# A nanobody against a Rathayibacter excisionase, one change at a time

The starting design is a nanobody (VHH) that sits across strands, loops and a helical surface of its target, an excisionase from Rathayibacter.

Target sequence: MSHHWTPLSMVSRSVVSHEWRMADKREDLGWIRLVQYQGRPTYVCVTRGEWVVGGGDTLRDAAEAFLAWKRRQT

Starting design: EVQLVESGGGLVQPGRSLTLSCAASGSTFSSDIYGWYRQAPGKQRELVAAIFLDVIQYADSVKGRFTISRDNAKNSIYLQMNSLRPEDTALYYCARWHFYNPAEEYWGQGTQVTVSS

Predicted structure:
Amino acid sequence: MSHHWTPLSMVSRSVVSHEWRMADKREDLGWIRLVQYQGRPTYVCVTRGEWVVGGGDTLRDAAEAFLAWKRRQT
Amino acid sequence: EVQLVESGGGLVQPGRSLTLSCAASGSTFSSDIYGWYRQAPGKQRELVAAIFLDVIQYADSVKGRFTISRDNAKNSIYLQMNSLRPEDTALYYCARWHFYNPAEEYWGQGTQVTVSS
């Protein structure tokens, strides 16, 4: 599906293997970090203020959750 | 069905304390993110405290003065507000959103906190 790559357009690999930056030229939302959550690996959305605001089972799902959270903050 | 009911607001003098409560009903309490937001007249709504499992986070403007906590037995979230300032005057909302789907969010009606002489 063609929209798979839109949320990932903001994702870039960091120098830390379990952390990805969620940013583009206009905004910097923070990071997605792979952690253990309730006994399983989970991608966690962390804002630049270090707020944990959501997550997902895949990097794509976490990126979509991050964007959904951002849109609801207005 | 999820409902959030805030209480504990009021009029207080600067330097005093208040405790806000948020009673939650419905789903699994420990799997969601709970936050306290505030909105002063003419200003944008801001997140001031959040709790997710044992992770507790505060806005810089309230660190050291406000404490968020939860009571799983009562399915309730609290905000202890100490050393209140006139700038803390706002309508305070409890909010809850799904960790995996933050678009599913729930809000209370709000409780007013007024700090003035």

Numbering runs sequentially along each chain and follows no antibody scheme. All structures and binding effects here are computed rather than measured, so they may be mistaken.

The binder's CDR2 lies against target Tyr37 and the loop from Glu50 to Val52, with framework Leu47 also meeting target Trp51. CDR1 touches target Val53. CDR3 follows the target strand from Val53 to Gly56 and reaches the helical residues Ala65, Trp69 and Arg72. Each change is made to the working design, the best so far, and compared with it.

## Phe99 to Met

In CDR3, Phe99 rests on target Thr42, Val44, Gly54 and Gly55, and its backbone hydrogen-bonds to that of Gly55. What happens with methionine here?

Prediction: The design is predicted to bind far worse. It has no reliable bound pose. A flexible chain probably covers the flat glycine surface less well than a ring.

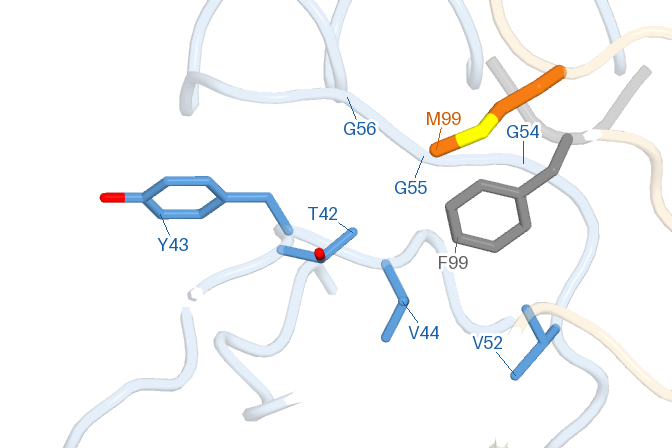
Phe99 to Met, with the old side chain gray, the new one orange and target residues, including Thr42, Val44 and Gly55, blue. Dashes in these pictures mark polar contacts in a single prediction; some don't hold up in repeat predictions, and the text doesn't count them.

## Ile33 to Arg

Ile33 in CDR1 sits against target Val53. How does arginine fare in its place?

Prediction: This change is predicted to impair binding severely. The binder's placement becomes uncertain, plausibly because a long, charged side chain suits this nonpolar contact poorly.

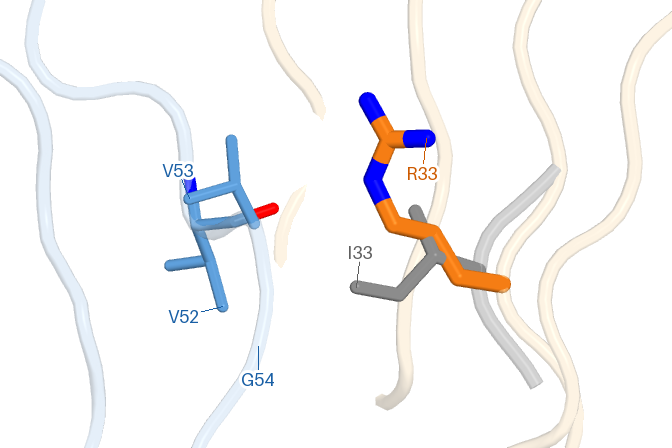
Ile33 to Arg, laid onto the earlier design's pose, beside target Val52, Val53 and Gly54.

## Gln57 to Phe

Gln57 in CDR2 hydrogen-bonds to the backbone of target Glu50 and Val52 and leans on Trp51. What does phenylalanine do here?

Prediction: The design comes out far behind in the prediction. No dependable complex emerges. Phenylalanine cannot make the amide's hydrogen bonds, which likely help hold CDR2 against the target loop.

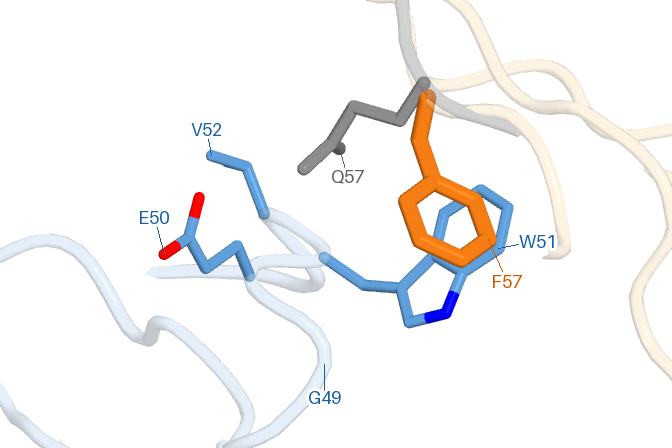
Gln57 to Phe, laid onto the earlier design's pose, near target Glu50, Trp51 and Val52.

## Tyr100 to His

Tyr100 in CDR3 lies against target Tyr37, Gly55 and Gly56. How does histidine compare?

Prediction: It is predicted to bind about as well, and the working design keeps tyrosine. His100 only grazes target Gly55, Gly56, Asp57 and Ala65. These lighter contacts do not explain why so little changes.

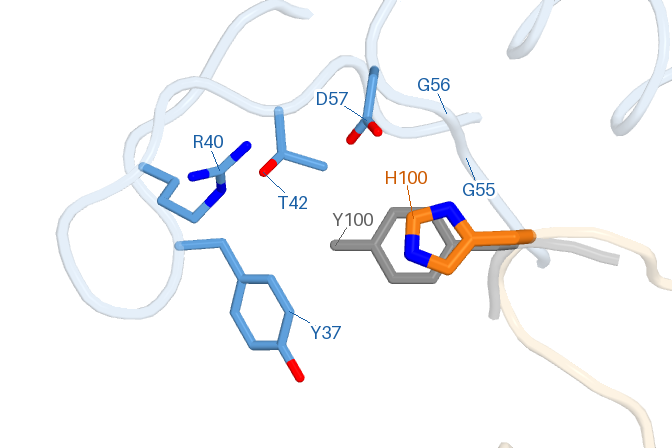
Tyr100 to His, with target Tyr37, Arg40, Gly55 and Gly56.

## Phe99 to Leu

The ring of binder Phe99 covers target Gly54 and Gly55, next to Thr42 and Val44. What follows if it becomes leucine?

Prediction: Leucine is predicted to impair binding greatly. The binder finds no convincing position. Together with methionine, this suggests that the site needs the ring's shape as well as its hydrophobicity.

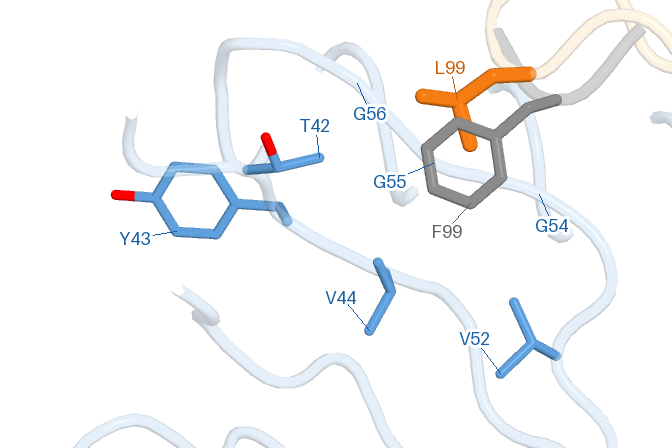
Phe99 to Leu, with target Thr42, Val44, Gly54 and Gly55.

## Gln57 to Leu

Binder Gln57 touches target Trp51 and bonds to the backbone on either side of it. How does leucine, of similar size, perform?

Prediction: The design is predicted to bind much worse. Its bound arrangement is unresolved. Similar bulk apparently cannot stand in for the polar amide.

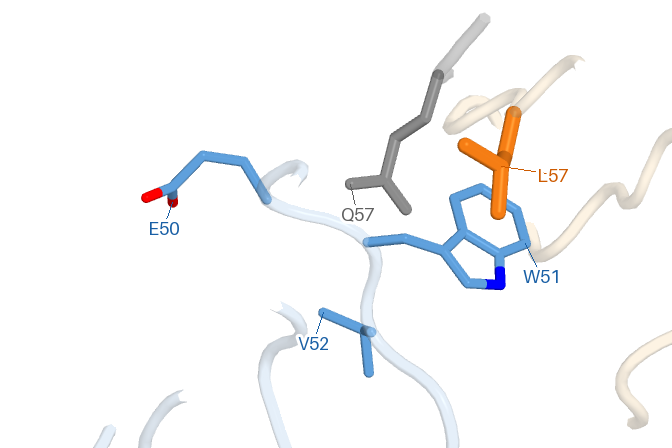
Gln57 to Leu, beside target Glu50, Trp51 and Val52.

## Pro102 to Phe

Pro102 in CDR3 nestles against target Ala65 and Trp69. What is the effect of phenylalanine?

Prediction: The design falls far behind in the prediction. There is no trustworthy pose to inspect, but the large ring may not fit between CDR3 and the target helix.

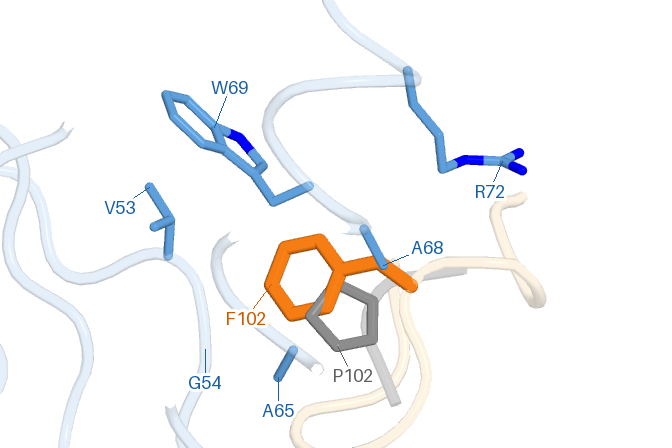
Pro102 to Phe, near target Ala65, Ala68, Trp69 and Arg72.

## Ala103 to Asn

Ala103 in CDR3 just brushes target Ala68 and Arg72. What does asparagine change?

Prediction: It is predicted to bind worse. The pose is uncertain, and alanine's faint contacts explain little. A larger, polar side chain might crowd the helix or alter the loop's shape.

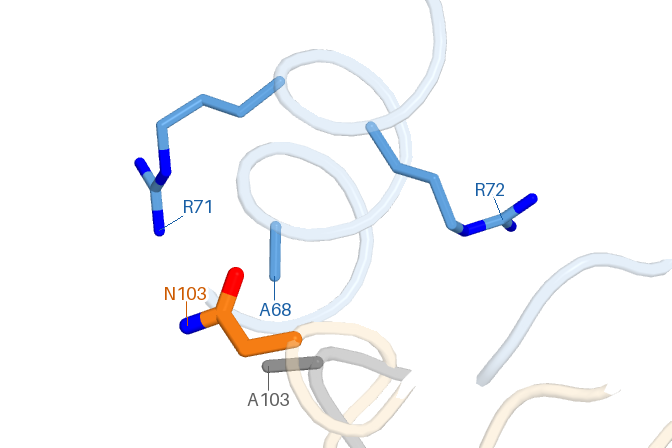
Ala103 to Asn, with target Ala68, Arg71 and Arg72.

## Leu53 to Asn

Leu53 in CDR2 rests against target Tyr37. How does the design fare with asparagine?

Prediction: The change is predicted to improve binding and joins the working design. Asn53 hydrogen-bonds to target Tyr37, while binder Phe99 loses its contact with target Val44. Tyrosine offers a hydroxyl as well as a ring, and a small polar partner seems to suit it better here.

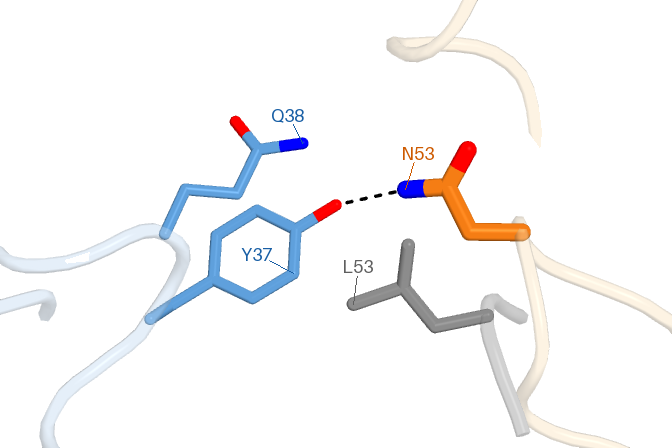
Leu53 to Asn, beside target Tyr37 and Gln38.

## Phe29 to Ser

Phe29 in CDR1 makes no lasting contact with the target. What happens when serine replaces it?

Prediction: The design comes out ahead in the prediction, so Ser29 is carried forward with Asn53. Serine makes no consistent contact either, leaving the gain unexplained by the interface. An effect on the shape of CDR1 is possible.

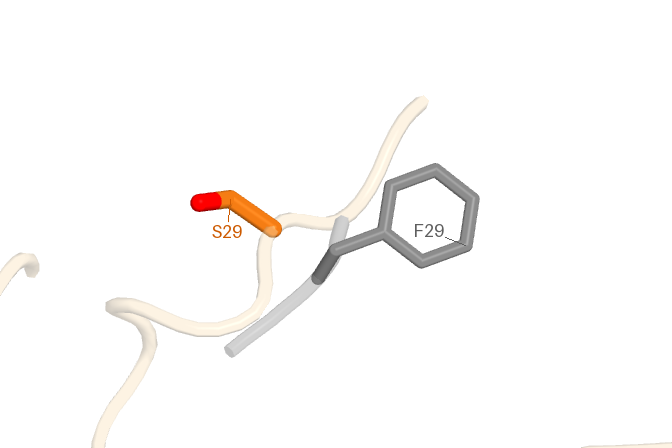
Phe29 to Ser, with no target residue close enough to draw.

## Tyr58 to Phe

Tyr58 in CDR2 lightly touches target Trp51. What comes of removing its hydroxyl?

Prediction: Predicted binding is about the same, and tyrosine stays. Phe58 touches target Trp51 just as lightly, so the hydroxyl appears to contribute little.

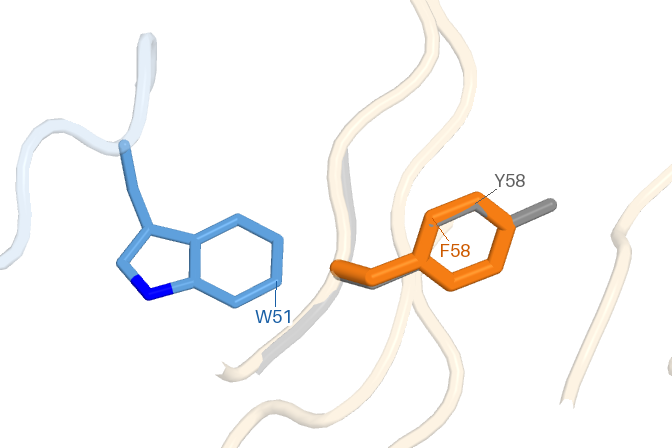
Tyr58 to Phe, next to target Trp51.

## Tyr100 to Leu

In the current working design, Tyr100 hydrogen-bonds to target Arg40 and lies over Gly55 and Gly56. How does leucine compare?

Prediction: This design is predicted to bind far worse. It settles into no clear pose. Leucine lacks both the flat ring and the hydroxyl, and either loss could matter.

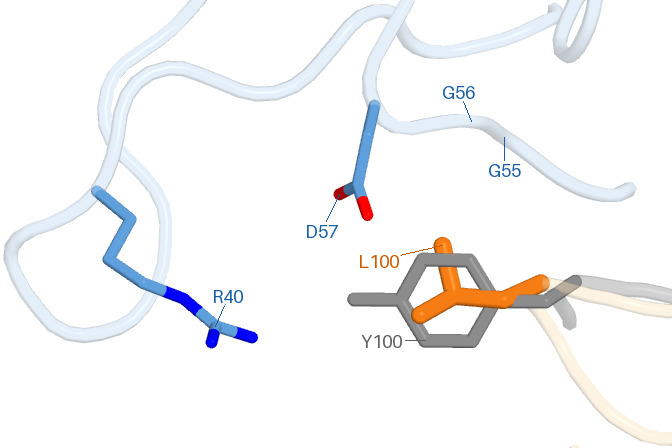
Tyr100 to Leu, with target Arg40, Gly55, Gly56 and Asp57.

## Trp97 to Glu

Trp97 in CDR3 hydrogen-bonds to the backbone of target Val53 and presses against Trp69 and Arg72. What does glutamate do in its place?

Prediction: It is predicted to impair binding sharply. The complex cannot be modelled with confidence. Glutamate could in principle pair with target Arg72, but losing the indole's broad surface and hydrogen-bond donor probably costs much more.

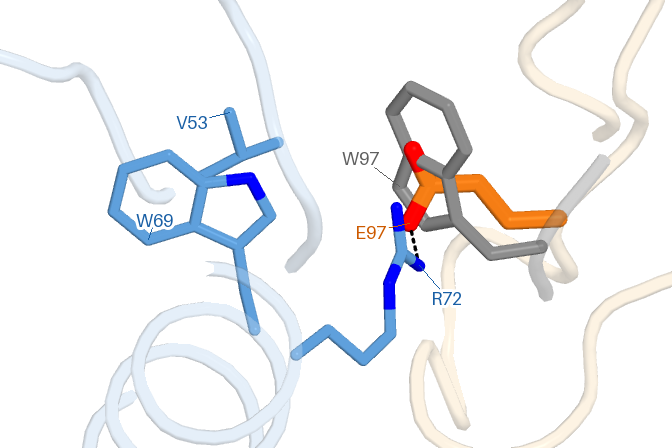
Trp97 to Glu, near target Val53, Trp69 and Arg72.

## Pro102 to Leu

Binder Pro102 now contacts target Ala65, Ala68 and Trp69, and its backbone hydrogen-bonds to Arg72. What happens with leucine?

Prediction: The design comes out roughly level in the prediction, and proline is retained. Leu102 holds no stable target contact, but binder Asn101 now meets target Ala65 and hydrogen-bonds to Arg72. The loop seems to compensate by rearranging, which it may have been unable to do with phenylalanine in the starting design.

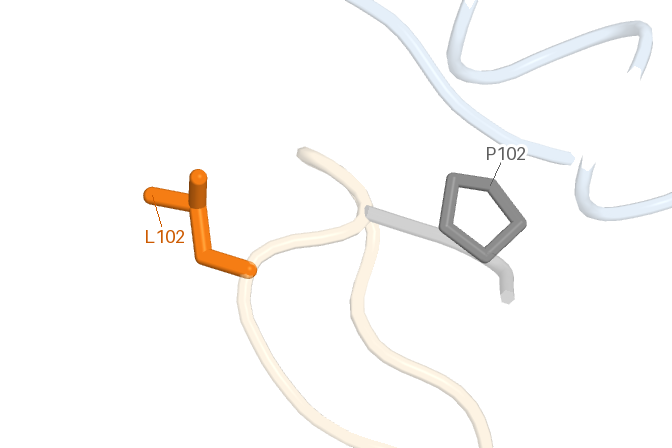
Pro102 to Leu, with the old binder laid onto the new pose and no target residue near enough to draw.

## Gln57 to Trp

Binder Gln57 bonds to the backbone of target Glu50 and Val52 while lying against Trp51 and Val52. How does tryptophan fare?

Prediction: The design is predicted to bind much worse. No well-defined pose results. Like phenylalanine and leucine, tryptophan lacks an amide that both donates and accepts hydrogen bonds, which is likely what this stretch of backbone needs.

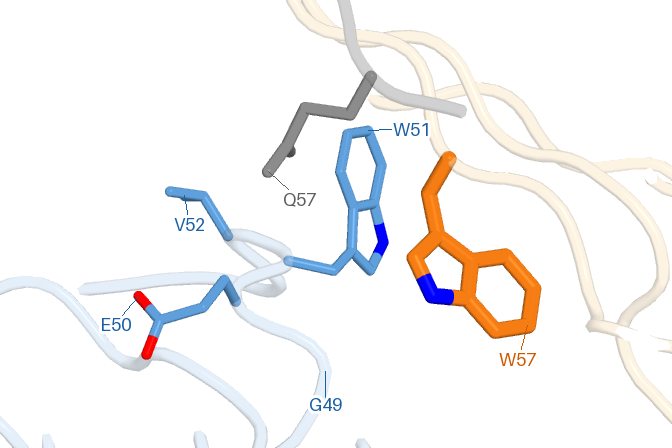
Gln57 to Trp, beside target Gly49, Glu50, Trp51 and Val52.

## Tyr100 to His, alongside Ser29 and Asn53

Binder Tyr100 covers target Gly55 and Gly56 and hydrogen-bonds to Arg40. What does histidine do in this working design?

Prediction: Here it comes out far behind in the prediction. His100 only skims target Gly55, Gly56 and Ala65, and the Arg40 bond is gone. The starting design lacks that bond, which may be why the same change is about neutral there. A substitution tolerated in one design can be costly in a close relative.

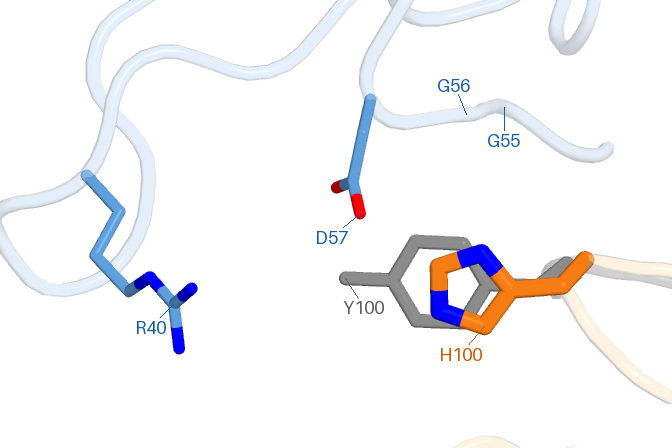
Tyr100 to His, with target Arg40, Gly55, Gly56 and Asp57.

## Phe99 to Ser

Binder Phe99 sits on target Thr42, Gly54 and Gly55, sharing a backbone hydrogen bond with Gly55. What is the effect of serine?

Prediction: Serine is predicted to impair binding heavily. The binder has no reliable placement. All three replacements keep the backbone groups, so the ring is probably what seats this segment on the target strand.

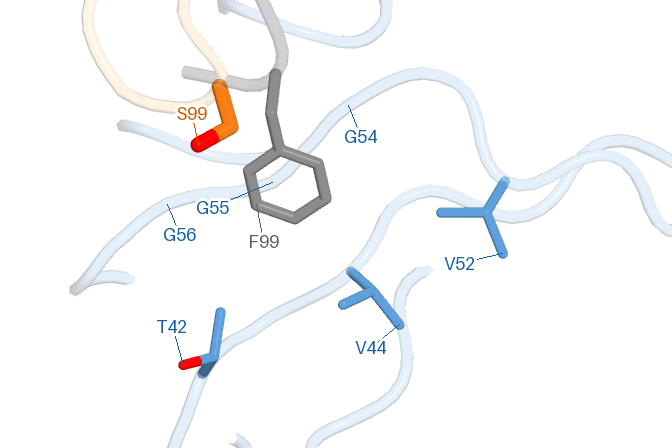
Phe99 to Ser, near target Thr42, Val44, Gly54 and Gly55.

## Glu105 to Phe

Glu105 in CDR3 lies against target Arg72 and forms a salt bridge with it. What follows if it becomes phenylalanine?

Prediction: The design is predicted to bind far better and becomes the working design. Phe105 rests on target Trp69 and Arg72, and its backbone hydrogen-bonds to Arg72. Binder Pro102 gives up its own bond to that arginine, and Gln57 no longer packs against target Val52. Covering the tryptophan and arginine with a ring appears to be worth more than the salt bridge, which competition from water may weaken.

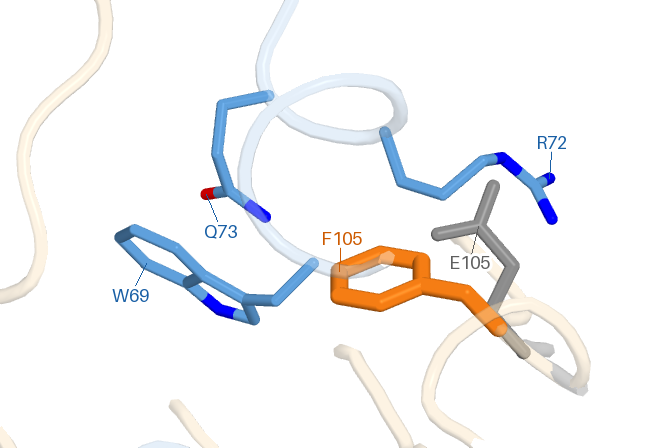
Glu105 to Phe, beside target Trp69, Arg72 and Gln73.

## Trp97 to Ile

Binder Trp97 hydrogen-bonds to the backbone of target Val53 and contacts Trp69. How does isoleucine compare?

Prediction: It comes out far behind in the prediction, so tryptophan stays. Ile97 scarcely reaches target Val53 and Trp69. Binder Ile33 and Phe99 gain contacts with target Val52 and Val44, respectively. However, hydrogen bonds from binder Tyr37 to target Gln73 and from the binder's Ala103 backbone to target Arg72 disappear, as does Tyr100's contact with target Gly55. As with glutamate, the missing indole is the likely cause.

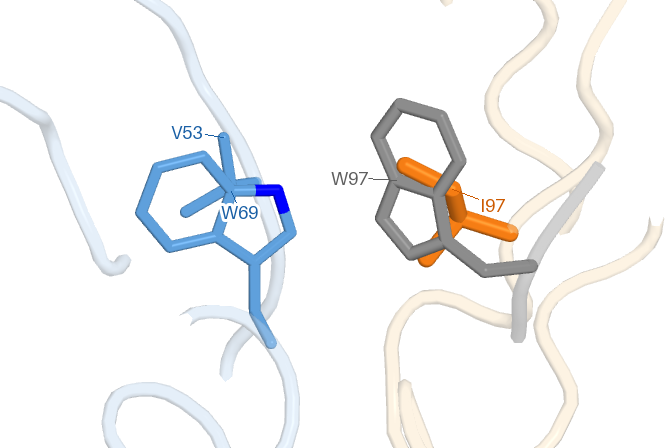
Trp97 to Ile, with target Val53 and Trp69.

## Phe29 to Ser, Leu53 to Asn and Glu105 to Phe together

The best design of the series carries these three changes. It is predicted to bind far better than the starting design, and its interface is modelled with confidence.

Final design: EVQLVESGGGLVQPGRSLTLSCAASGSTSSSDIYGWYRQAPGKQRELVAAIFNDVIQYADSVKGRFTISRDNAKNSIYLQMNSLRPEDTALYYCARWHFYNPAEFYWGQGTQVTVSS

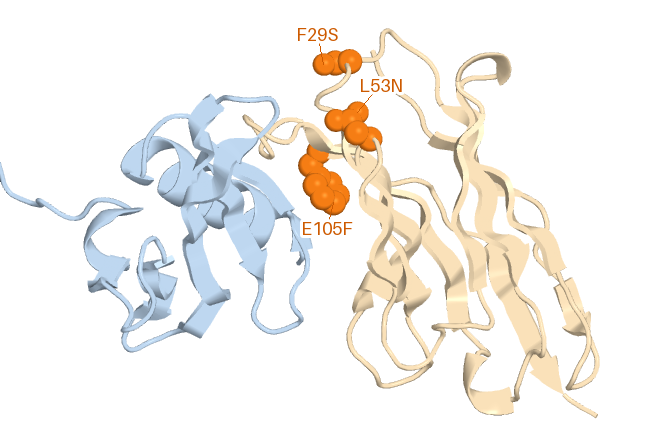
The whole final complex, with the target pale blue, the binder pale orange and the side chains that differ from the start as orange spheres.

## What this target wants from a binder

The predictions favor aromatic side chains in CDR3: Trp97 bonding to the backbone of target Val53, Phe99 and Tyr100 covering the target's glycine-rich strand, and Phe105 against target Trp69 and Arg72. In CDR2 they favor amides, with Gln57 bonding to the backbone around target Trp51 and Asn53 to target Tyr37. Nonpolar contacts complete the modelled interface, with binder Ile33 on target Val53, Leu47 and Ala50 on target Trp51, and Pro102 on the helix. Away from these contacts, serine is preferred to phenylalanine at binder position 29, for reasons that remain unclear.

The predictions argue against nonaromatic replacements at binder positions 97, 99 and 100, and histidine at 100 is tolerated only in the starting design. They also disfavor hydrophobic replacements for Gln57, arginine at 33, phenylalanine at 102 and asparagine at 103. Overall, they favor flat rings over this target's glycines and helical surface, and hydrogen-bonding partners wherever its backbone is exposed.